# Shaping a nanobody interface on a Herbaspirillum tail fiber assembly protein

The starting design was a 114-residue nanobody (VHH) that sat against a helical face of a tail fiber assembly protein from Herbaspirillum. Its CDR2 and part of its framework lay along the helix, while CDR3 reached a loop near the target's C-terminus.

Target sequence: MQTFAIIEKDMVVNIVLSDDTEQLARGLAQGQRAEGLPTDSSVAIGDRYAKGKFISCDRSPAPLALDMEQVLARNKVTYTGLMTIAGMAIEPLKDAAELGQATAEELSALAAWRQYRIDLSRVNLSADPVEWPAEPSATP

Starting nanobody: QVQLQESGGGLVQAGGSLRLSCAASGSTIRGKIVGWYRQAPGKQREFVAISIRFINVAAGSVKGRFTISRDNAKNTVYLQMNSLEPEDTAVYYCNVQGKRENYWGQGTQVTVSA

Computed backbone of the complex, before any changes:
Amino acid sequence: MQTFAIIEKDMVVNIVLSDDTEQLARGLAQGQRAEGLPTDSSVAIGDRYAKGKFISCDRSPAPLALDMEQVLARNKVTYTGLMTIAGMAIEPLKDAAELGQATAEELSALAAWRQYRIDLSRVNLSADPVEWPAEPSATP
Amino acid sequence: QVQLQESGGGLVQAGGSLRLSCAASGSTIRGKIVGWYRQAPGKQREFVAISIRFINVAAGSVKGRFTISRDNAKNTVYLQMNSLEPEDTAVYYCNVQGKRENYWGQGTQVTVSA
């Protein structure tokens, strides 16, 4: 399996994998050509191909930060997951405490998970990154 | 410092499948929130899938088609992409949420041809 750059009008318009160069050649549109690429090539769509050489376009790294809508969406999903985990940890401990059956360790864990859940409820979901509270040292 | 390296991108025909991998080094991903994001040319980077311990969630646009998973022993995050569509063409980025900052990989290109 080899990588090929598909070139049209001196521009890389596609990058394809093929192990059959005759089939690849037959599949090219008029005005396209294929040039083989090394396995470790950094050639990408949008680069130019001129005089037998690939010329990188300026591909500034994508922004590291999400916009505010995406930050909030990601954080709400995260929050919901962490709250679910906390609830699952709390409910059997709460039952044991309410029935008078909790061990000292279970009471301590209950208090810690409840504090964690309170801390979660106060997180600023618009922050990037959020400083999520550390999970309690709960028994596995 | 967590360093992330994505792999598994490439060209695939519509309806096809790809599996992306994200190898983490410098710190364990165990207990951390990990995810996949993508950015198409001229568009904003968008959330694709996120994994929180045993809870995995995909964005609505890819729900049912993309599945995030992780292997804590290999310190690796995966994205299984099925039923790929041309609109899925983008650079896919792995993310690990640290205590005070997000760590991002360099991305891997996924191109879906009609």

All structures here were predicted, and every verdict on binding was computed from their interfaces rather than measured. Numbering is sequential along each chain and follows no antibody scheme.

In the starting model, binder Ile50, Ile52, Phe54, Ile55 and Val57 covered a largely nonpolar strip running from target Val77 to Met88. Framework residues Tyr37 and Phe47 hydrogen-bonded to target Arg74 and Gln70, respectively. Salt bridges joined binder Arg53 to target Glu135 and binder Arg100 to target Glu131. Each candidate was made from, and compared with, the best design up to that point, called the parent. All swaps were in the nanobody.

## The helical face and the flanking salt bridges

The first candidate, Ile33Pro/Arg53Lys/Asn95Arg, was predicted to weaken binding. In the parent, Ile33 rested on target Thr78, Arg53 lay against target Ile85 while pairing with Glu135, and Asn95 grazed target Arg74. Lysine keeps arginine's charge but has less reach and fewer ways to hydrogen-bond, and an arginine at 95 may have been repelled by Arg74. The candidate could not be placed reliably, so both explanations remained guesses.

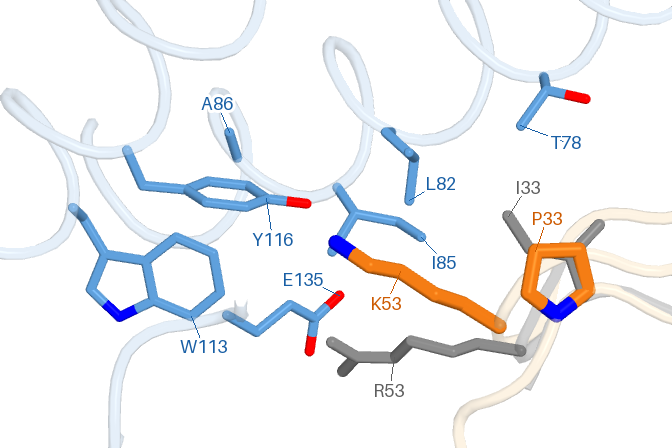
Arg53Lys and Ile33Pro laid onto the parent's pose near target Thr78, Ile85 and Glu135, with old side chains gray, new ones orange and target residues blue. The close-ups each come from a single predicted structure, whose polar contacts are dashed; some don't hold up in repeat predictions, and the text doesn't count them.

Ile52Ser/Arg53His also came out with weaker predicted binding. Ile52 had packed against target Thr78 and Leu82, a surface that a small, polar serine would cover poorly. Histidine is shorter than arginine and mostly uncharged, making it a doubtful partner for target Glu135. No dependable pose emerged to show which loss mattered.

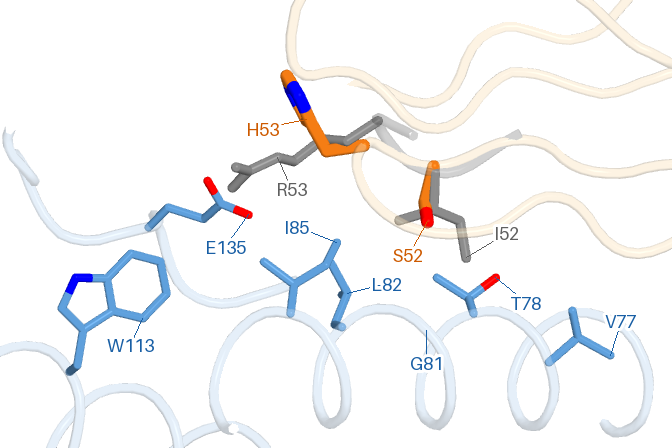
Ile52Ser and Arg53His laid onto the parent's pose, beside target Thr78, Leu82, Ile85 and Glu135.

In CDR3, Gln97Trp/Arg100Leu/Asn102Ile was predicted to weaken binding. The parent's Gln97 hydrogen-bonded to target Trp132, Arg100 paired with target Glu131, and Asn102 brushed target Arg74, Asp128 and Pro129. Making all three hydrophobic plausibly sacrificed polar interactions on a charged patch, although the model gave no trustworthy picture of the new contacts.

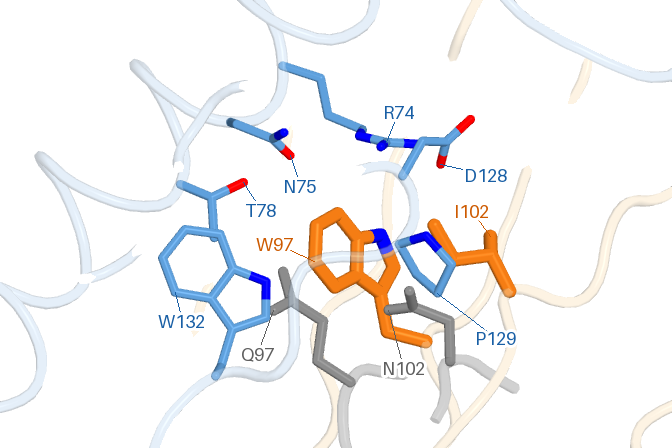
Gln97Trp and Asn102Ile with target Arg74, Asp128, Pro129 and Trp132.

With Ile50Gln/Ile52Phe/Ile55Phe/Asn102Gly, computed binding weakened. The three isoleucines had followed the target helix, with Ile50 on Arg74 and Val77, Ile52 on Thr78 and Leu82, and Ile55 on Gly81, Thr84 and Ile85. Two rigid rings may have crowded this surface while glutamine made its edge more polar. The resulting complex was too uncertain to check that.

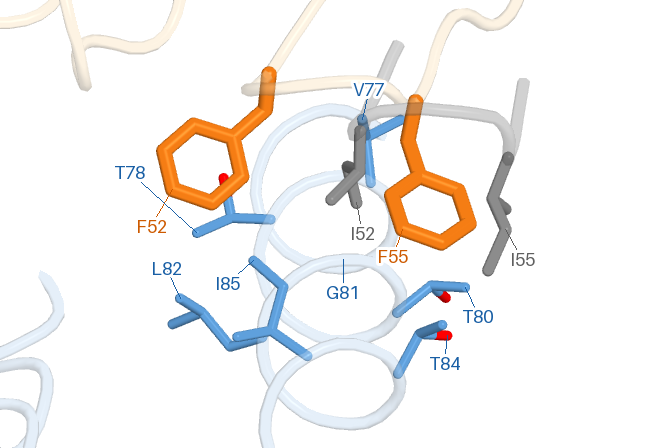
Ile52Phe and Ile55Phe beside target Thr78, Gly81, Leu82, Thr84 and Ile85.

The pair Ile52Phe/Asn102Arg was likewise expected to weaken binding. It gave no convincing pose. Phenylalanine may have fitted badly where isoleucine met target Thr78 and Leu82. An arginine at 102 could in principle pair with target Asp128, but it would also approach the like-charged Arg74.

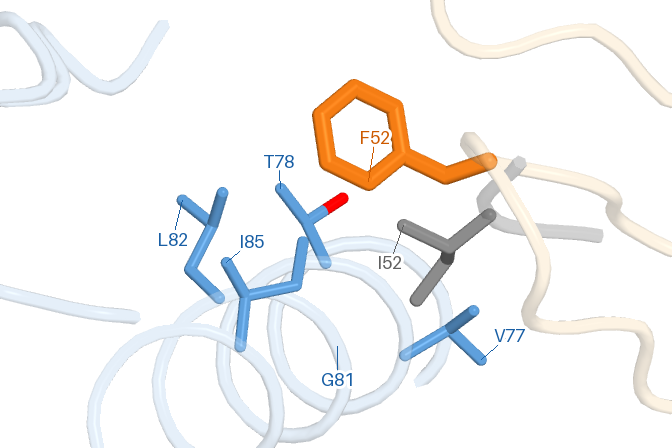
Ile52Phe among target Val77, Thr78, Gly81, Leu82 and Ile85.

Next came Ile50Trp/Ile52Leu/Arg53Phe/Asn102Tyr, for which the prediction was weaker binding. Phenylalanine at 53 could not preserve the salt bridge to target Glu135, and tryptophan would need far more room than Ile50 had occupied beside target Arg74 and Val77. Without a reliable placement, no single swap could be blamed. The starting design remained the parent.

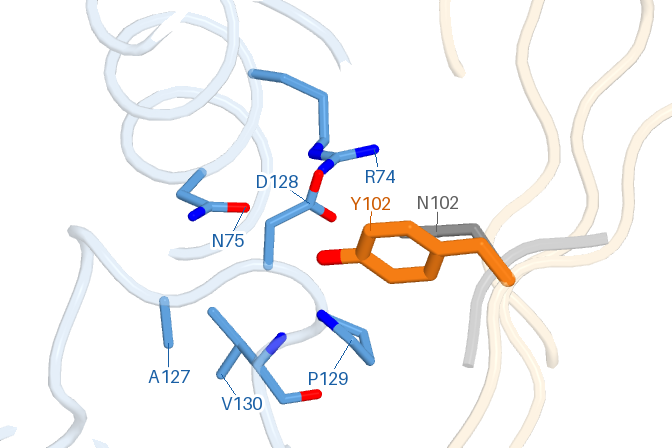
Asn102Tyr laid onto the parent's pose near target Arg74, Asp128 and Pro129.

Ile33Pro/Phe54Ile/Glu101Val/Asn102Phe was predicted to strengthen binding, and it became the parent. The nanobody shifted on the target. Where Phe54 had touched target Ile85 and Met88, Ile54 settled against Leu82, Ile85 and Glu135. Phe102 packed against target Pro129, which asparagine had only skimmed, and aromatic rings often sit well on proline. Pro33 gave up the contact with target Thr78, while Val101 stayed marginal.

Elsewhere, binder Phe47, Ile50 and Ile52 picked up target Arg74, Thr78 and Trp132, respectively, while binder Tyr37, Arg53 and Ile55 lost packing on Arg74, Ile85 and Thr84. A better nonpolar fit at 54 and 102 was a reasonable reading, but the four swaps were never separated.

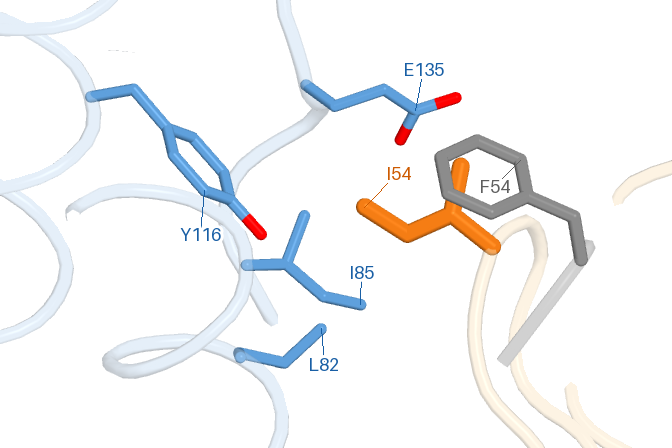
Phe54Ile near target Leu82, Ile85, Tyr116 and Glu135, with the old binder laid onto the new pose.

On this parent, Ile52Thr/Val57Ile was predicted to weaken binding sharply. Ile52 had been leaning on target Trp132, and Val57 on target Val77 and Thr78. Shrinking one side chain while enlarging the other may have upset the seating of CDR2. However, no credible pose was found, and the old contacts did not explain so large a drop from such modest swaps.

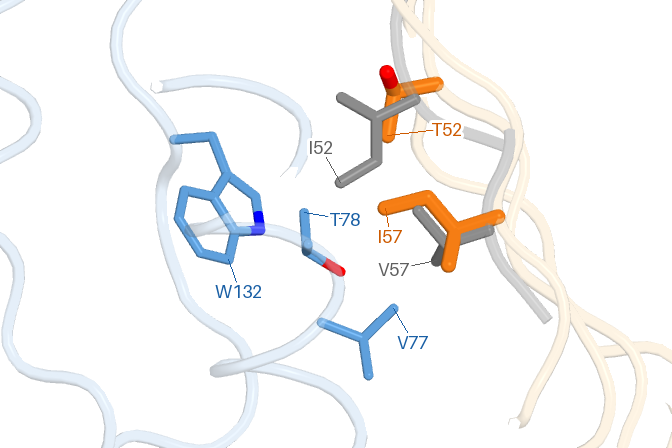
Val57Ile and Ile52Thr laid onto the parent's pose, with target Val77, Thr78 and Trp132.

## CDR3 and the loop around target Pro129

Val34Met/Gly98Ser left predicted binding essentially unchanged and was not kept. Neither position held a steady contact with the target before or after. Binder Gln3, Gln39 and Arg45 gained hydrogen bonds to the backbone of target Asp19, Leu64 and Val13, respectively, while binder Ile50 lost target Thr78. The extra hydrogen bonds brought no clear net benefit.

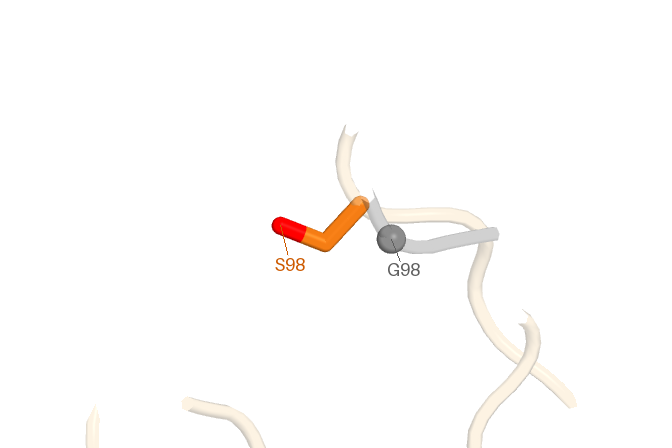
Gly98Ser, with no target residue near enough to be drawn.

Gln97Glu/Val101Ala made little difference to computed binding, so the parent stayed. In a shifted pose, Glu97 still lay on target Pro129 but lacked glutamine's hydrogen bond to the Val130 backbone, perhaps because a carboxylate has no hydrogen to donate. Ala101 reached target Ile45, Arg53 gained target Trp132, and Ile50 came off target Thr78. The gains and losses apparently cancelled.

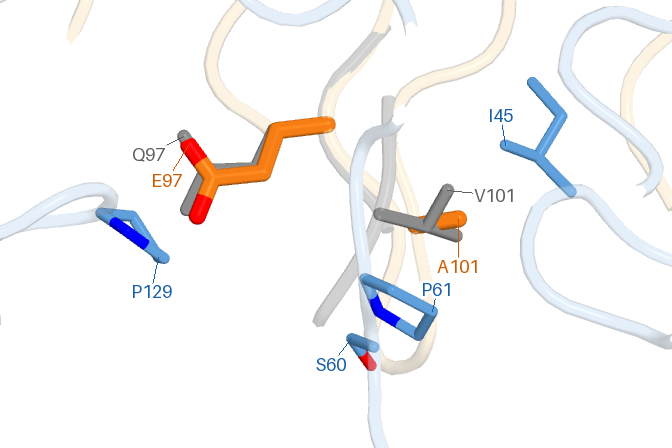
Gln97Glu and Val101Ala near target Ile45 and Pro129, with the old binder laid onto the new pose.

For Ile54Val/Phe102Tyr/Tyr103Thr, the model predicted weaker binding. Tyr102 kept target Pro129 and added hydrogen bonds to Arg74 and Asp128, while position 103 made no steady contact either way. Val54, just one carbon smaller than isoleucine, no longer held target Leu82, Ile85 or Glu135. As the pose moved, binder Ile50, Ile52 and Ile55 also lost packing on target Thr78, Trp132 and Leu82. The loosening of CDR2 probably outweighed the new polar contacts.

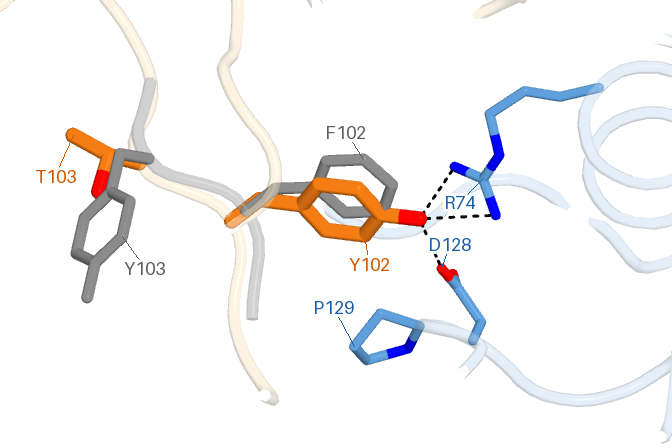
Phe102Tyr and Tyr103Thr near target Arg74, Asp128 and Pro129, with the old binder laid onto the new pose.

Val57Ser/Phe102Trp was predicted to weaken binding as well. Trp102 spread over target Arg74 and Pro129 and hydrogen-bonded to Asp128. Ser57, however, only grazed target Val77, where valine had covered both Val77 and Thr78. Lost helix packing could have been the cost. Alternatively, both tyrosine and tryptophan at 102 may have drawn the nanobody into a poorer position, since in both candidates binder Tyr37 regained target Arg74 and binder Ile50 left Thr78.

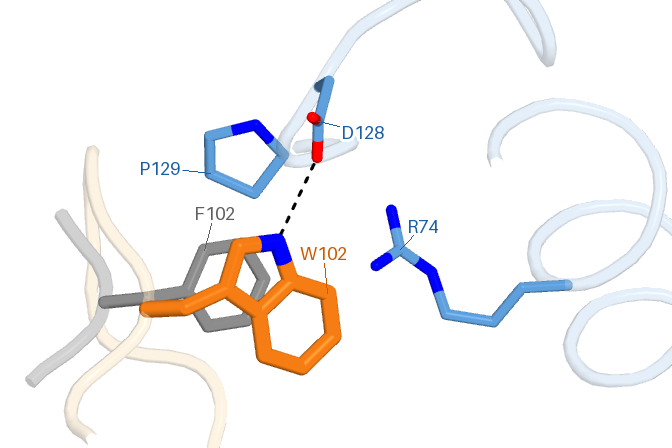
Phe102Trp with target Arg74, Asp128 and Pro129.

## CDR2 between the helix and target Glu135

Val34Met/Ile52Thr was predicted to strengthen binding and was carried forward. The pose shifted, and position 52 exchanged packing on target Trp132 for a hydrogen bond to Glu135. Threonine retains isoleucine's branched shape and adds a hydroxyl suited to a carboxylate. Binder Ile55 lost target Ile85.

Met34 had no steady target contact, yet the framework hydrogen bonds seen with Val34Met/Gly98Ser returned, suggesting an indirect effect. Since Ile52Thr had fared very poorly alongside Val57Ile, its value seemed to depend on the surrounding sequence.

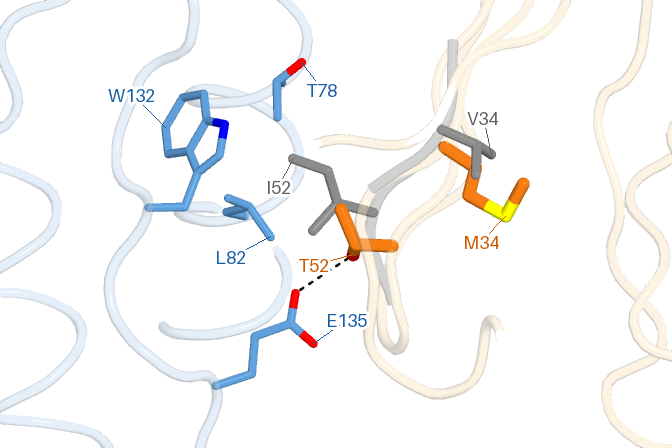
Ile52Thr and Val34Met, shown with target Thr78, Leu82, Trp132 and Glu135.

Adding Val57Ile/Gly98Ser/Tyr103Asp strengthened predicted binding and gave a new parent. Ile57 sat on target Val77 as valine had, and Ser98 stayed clear of the target. Asp103 dropped tyrosine's contact with target Leu17, and binder Gln3 stopped packing on target Met1, Leu17 and Ser18. In the adjusted pose, binder Arg100 formed a salt bridge with target Glu131, which may have contributed, though no individual swap could be credited. Thr52 and Ile57, so unfavorable as a pair earlier, now coexisted in a background containing Met34, Ser98 and Asp103.

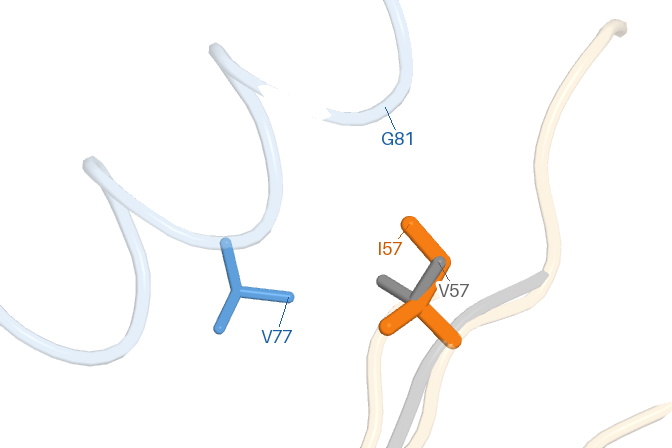
Val57Ile near target Val77 and Gly81, with the old binder laid onto the new pose.

Ile55Tyr/Ile57Phe was expected to weaken binding. Tyr55 retained isoleucine's contacts with target Thr78, Gly81 and Leu82, added Ile85, and hydrogen-bonded to the Val77 backbone. Phe57 remained on Val77. These contacts did not explain the decline, although the accompanying shift in pose suggested that the rings were awkward to accommodate against the helix.

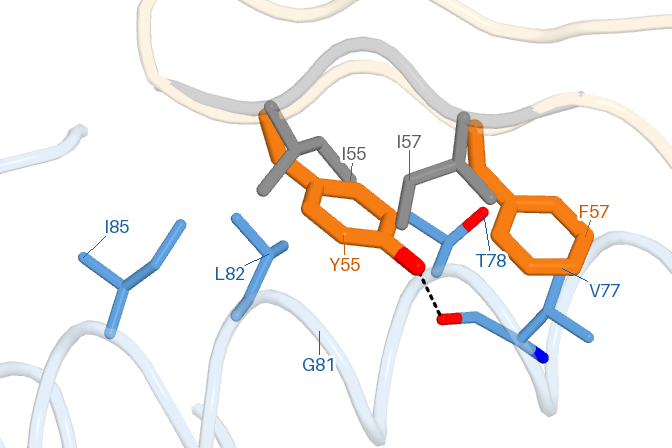
Ile55Tyr and Ile57Phe beside target Val77, Thr78, Gly81, Leu82 and Ile85, with the old binder laid onto the new pose.

With Arg53Tyr/Ile54Trp/Ile55Lys/Phe102Glu, binding was predicted to weaken greatly. The parent's Arg53 had paired with target Glu135 and hydrogen-bonded to the Pro136 backbone, while Ile54 nestled among target Leu82, Ile85, Trp113 and Glu135. The swaps removed that salt bridge, added bulk at 54, and put charges where Ile55 met the helix and Phe102 met target Pro129. Any of these could have hurt, and the candidate had no reliable pose.

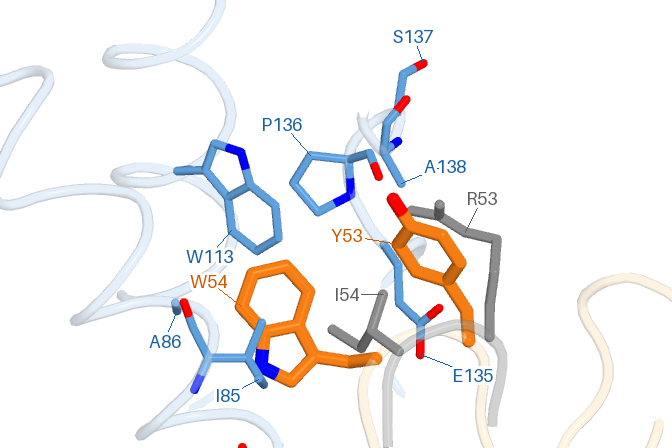
Ile54Trp and Arg53Tyr laid onto the parent's pose near target Ile85, Trp113, Glu135 and Pro136.

## The interface as a whole

The best design was the parent produced by Val57Ile/Gly98Ser/Tyr103Asp. Relative to the start, it carried Ile33Pro/Val34Met/Ile52Thr/Phe54Ile/Val57Ile/Gly98Ser/Glu101Val/Asn102Phe/Tyr103Asp. Together these swaps were predicted to strengthen binding by a large margin, though confidence in the modelled interface was only moderate.

Final nanobody: QVQLQESGGGLVQAGGSLRLSCAASGSTIRGKPMGWYRQAPGKQREFVAISTRIINIAAGSVKGRFTISRDNAKNTVYLQMNSLEPEDTAVYYCNVQSKRVFDWGQGTQVTVSA

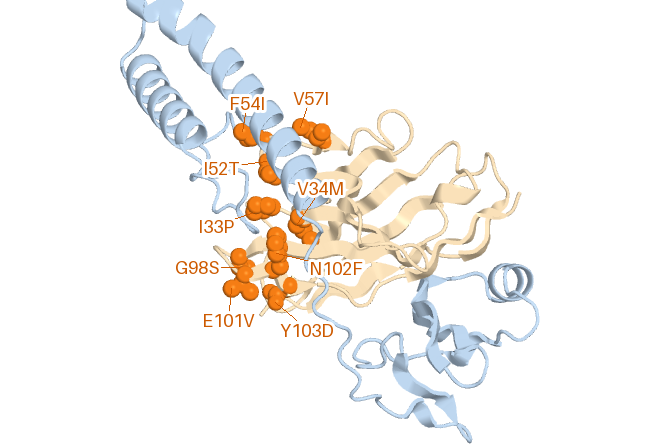
The final complex, with the target pale blue, the binder pale orange and side chains that differ from the start shown as orange spheres.

Along the target helix, the predictions favored branched aliphatic side chains: binder Ile50 on Arg74, Ile57 on Val77, Ile55 over Thr78, Gly81 and Leu82, and Ile54 against Leu82, Ile85 and nearby Trp113. Framework Tyr37, Arg45, Glu46 and Phe47 extended that footprint across target Leu64, Leu66, Gln70 and Arg74, although they were never varied.

On the target's C-terminal loop, they favored mostly polar partners. Binder Thr52 and Arg53 offered a hydroxyl and a positive charge to Glu135, Arg100 paired with Glu131, and Gln97 hydrogen-bonded to the Val130 backbone, a bond that one candidate lost at little net cost. The plain aromatic ring of binder Phe102 covered target Pro129.

The predictions disfavored candidates that introduced aromatics into CDR2, replaced Arg53, or cut positions 54 and 57 down to valine and serine, respectively. Extra hydrogen bonds did not rescue designs that lost packing on the helix. Because every candidate combined several swaps, these preferences applied to combinations, and as positions 52 and 57 showed, swaps disfavored in one parent could be worth retesting in another.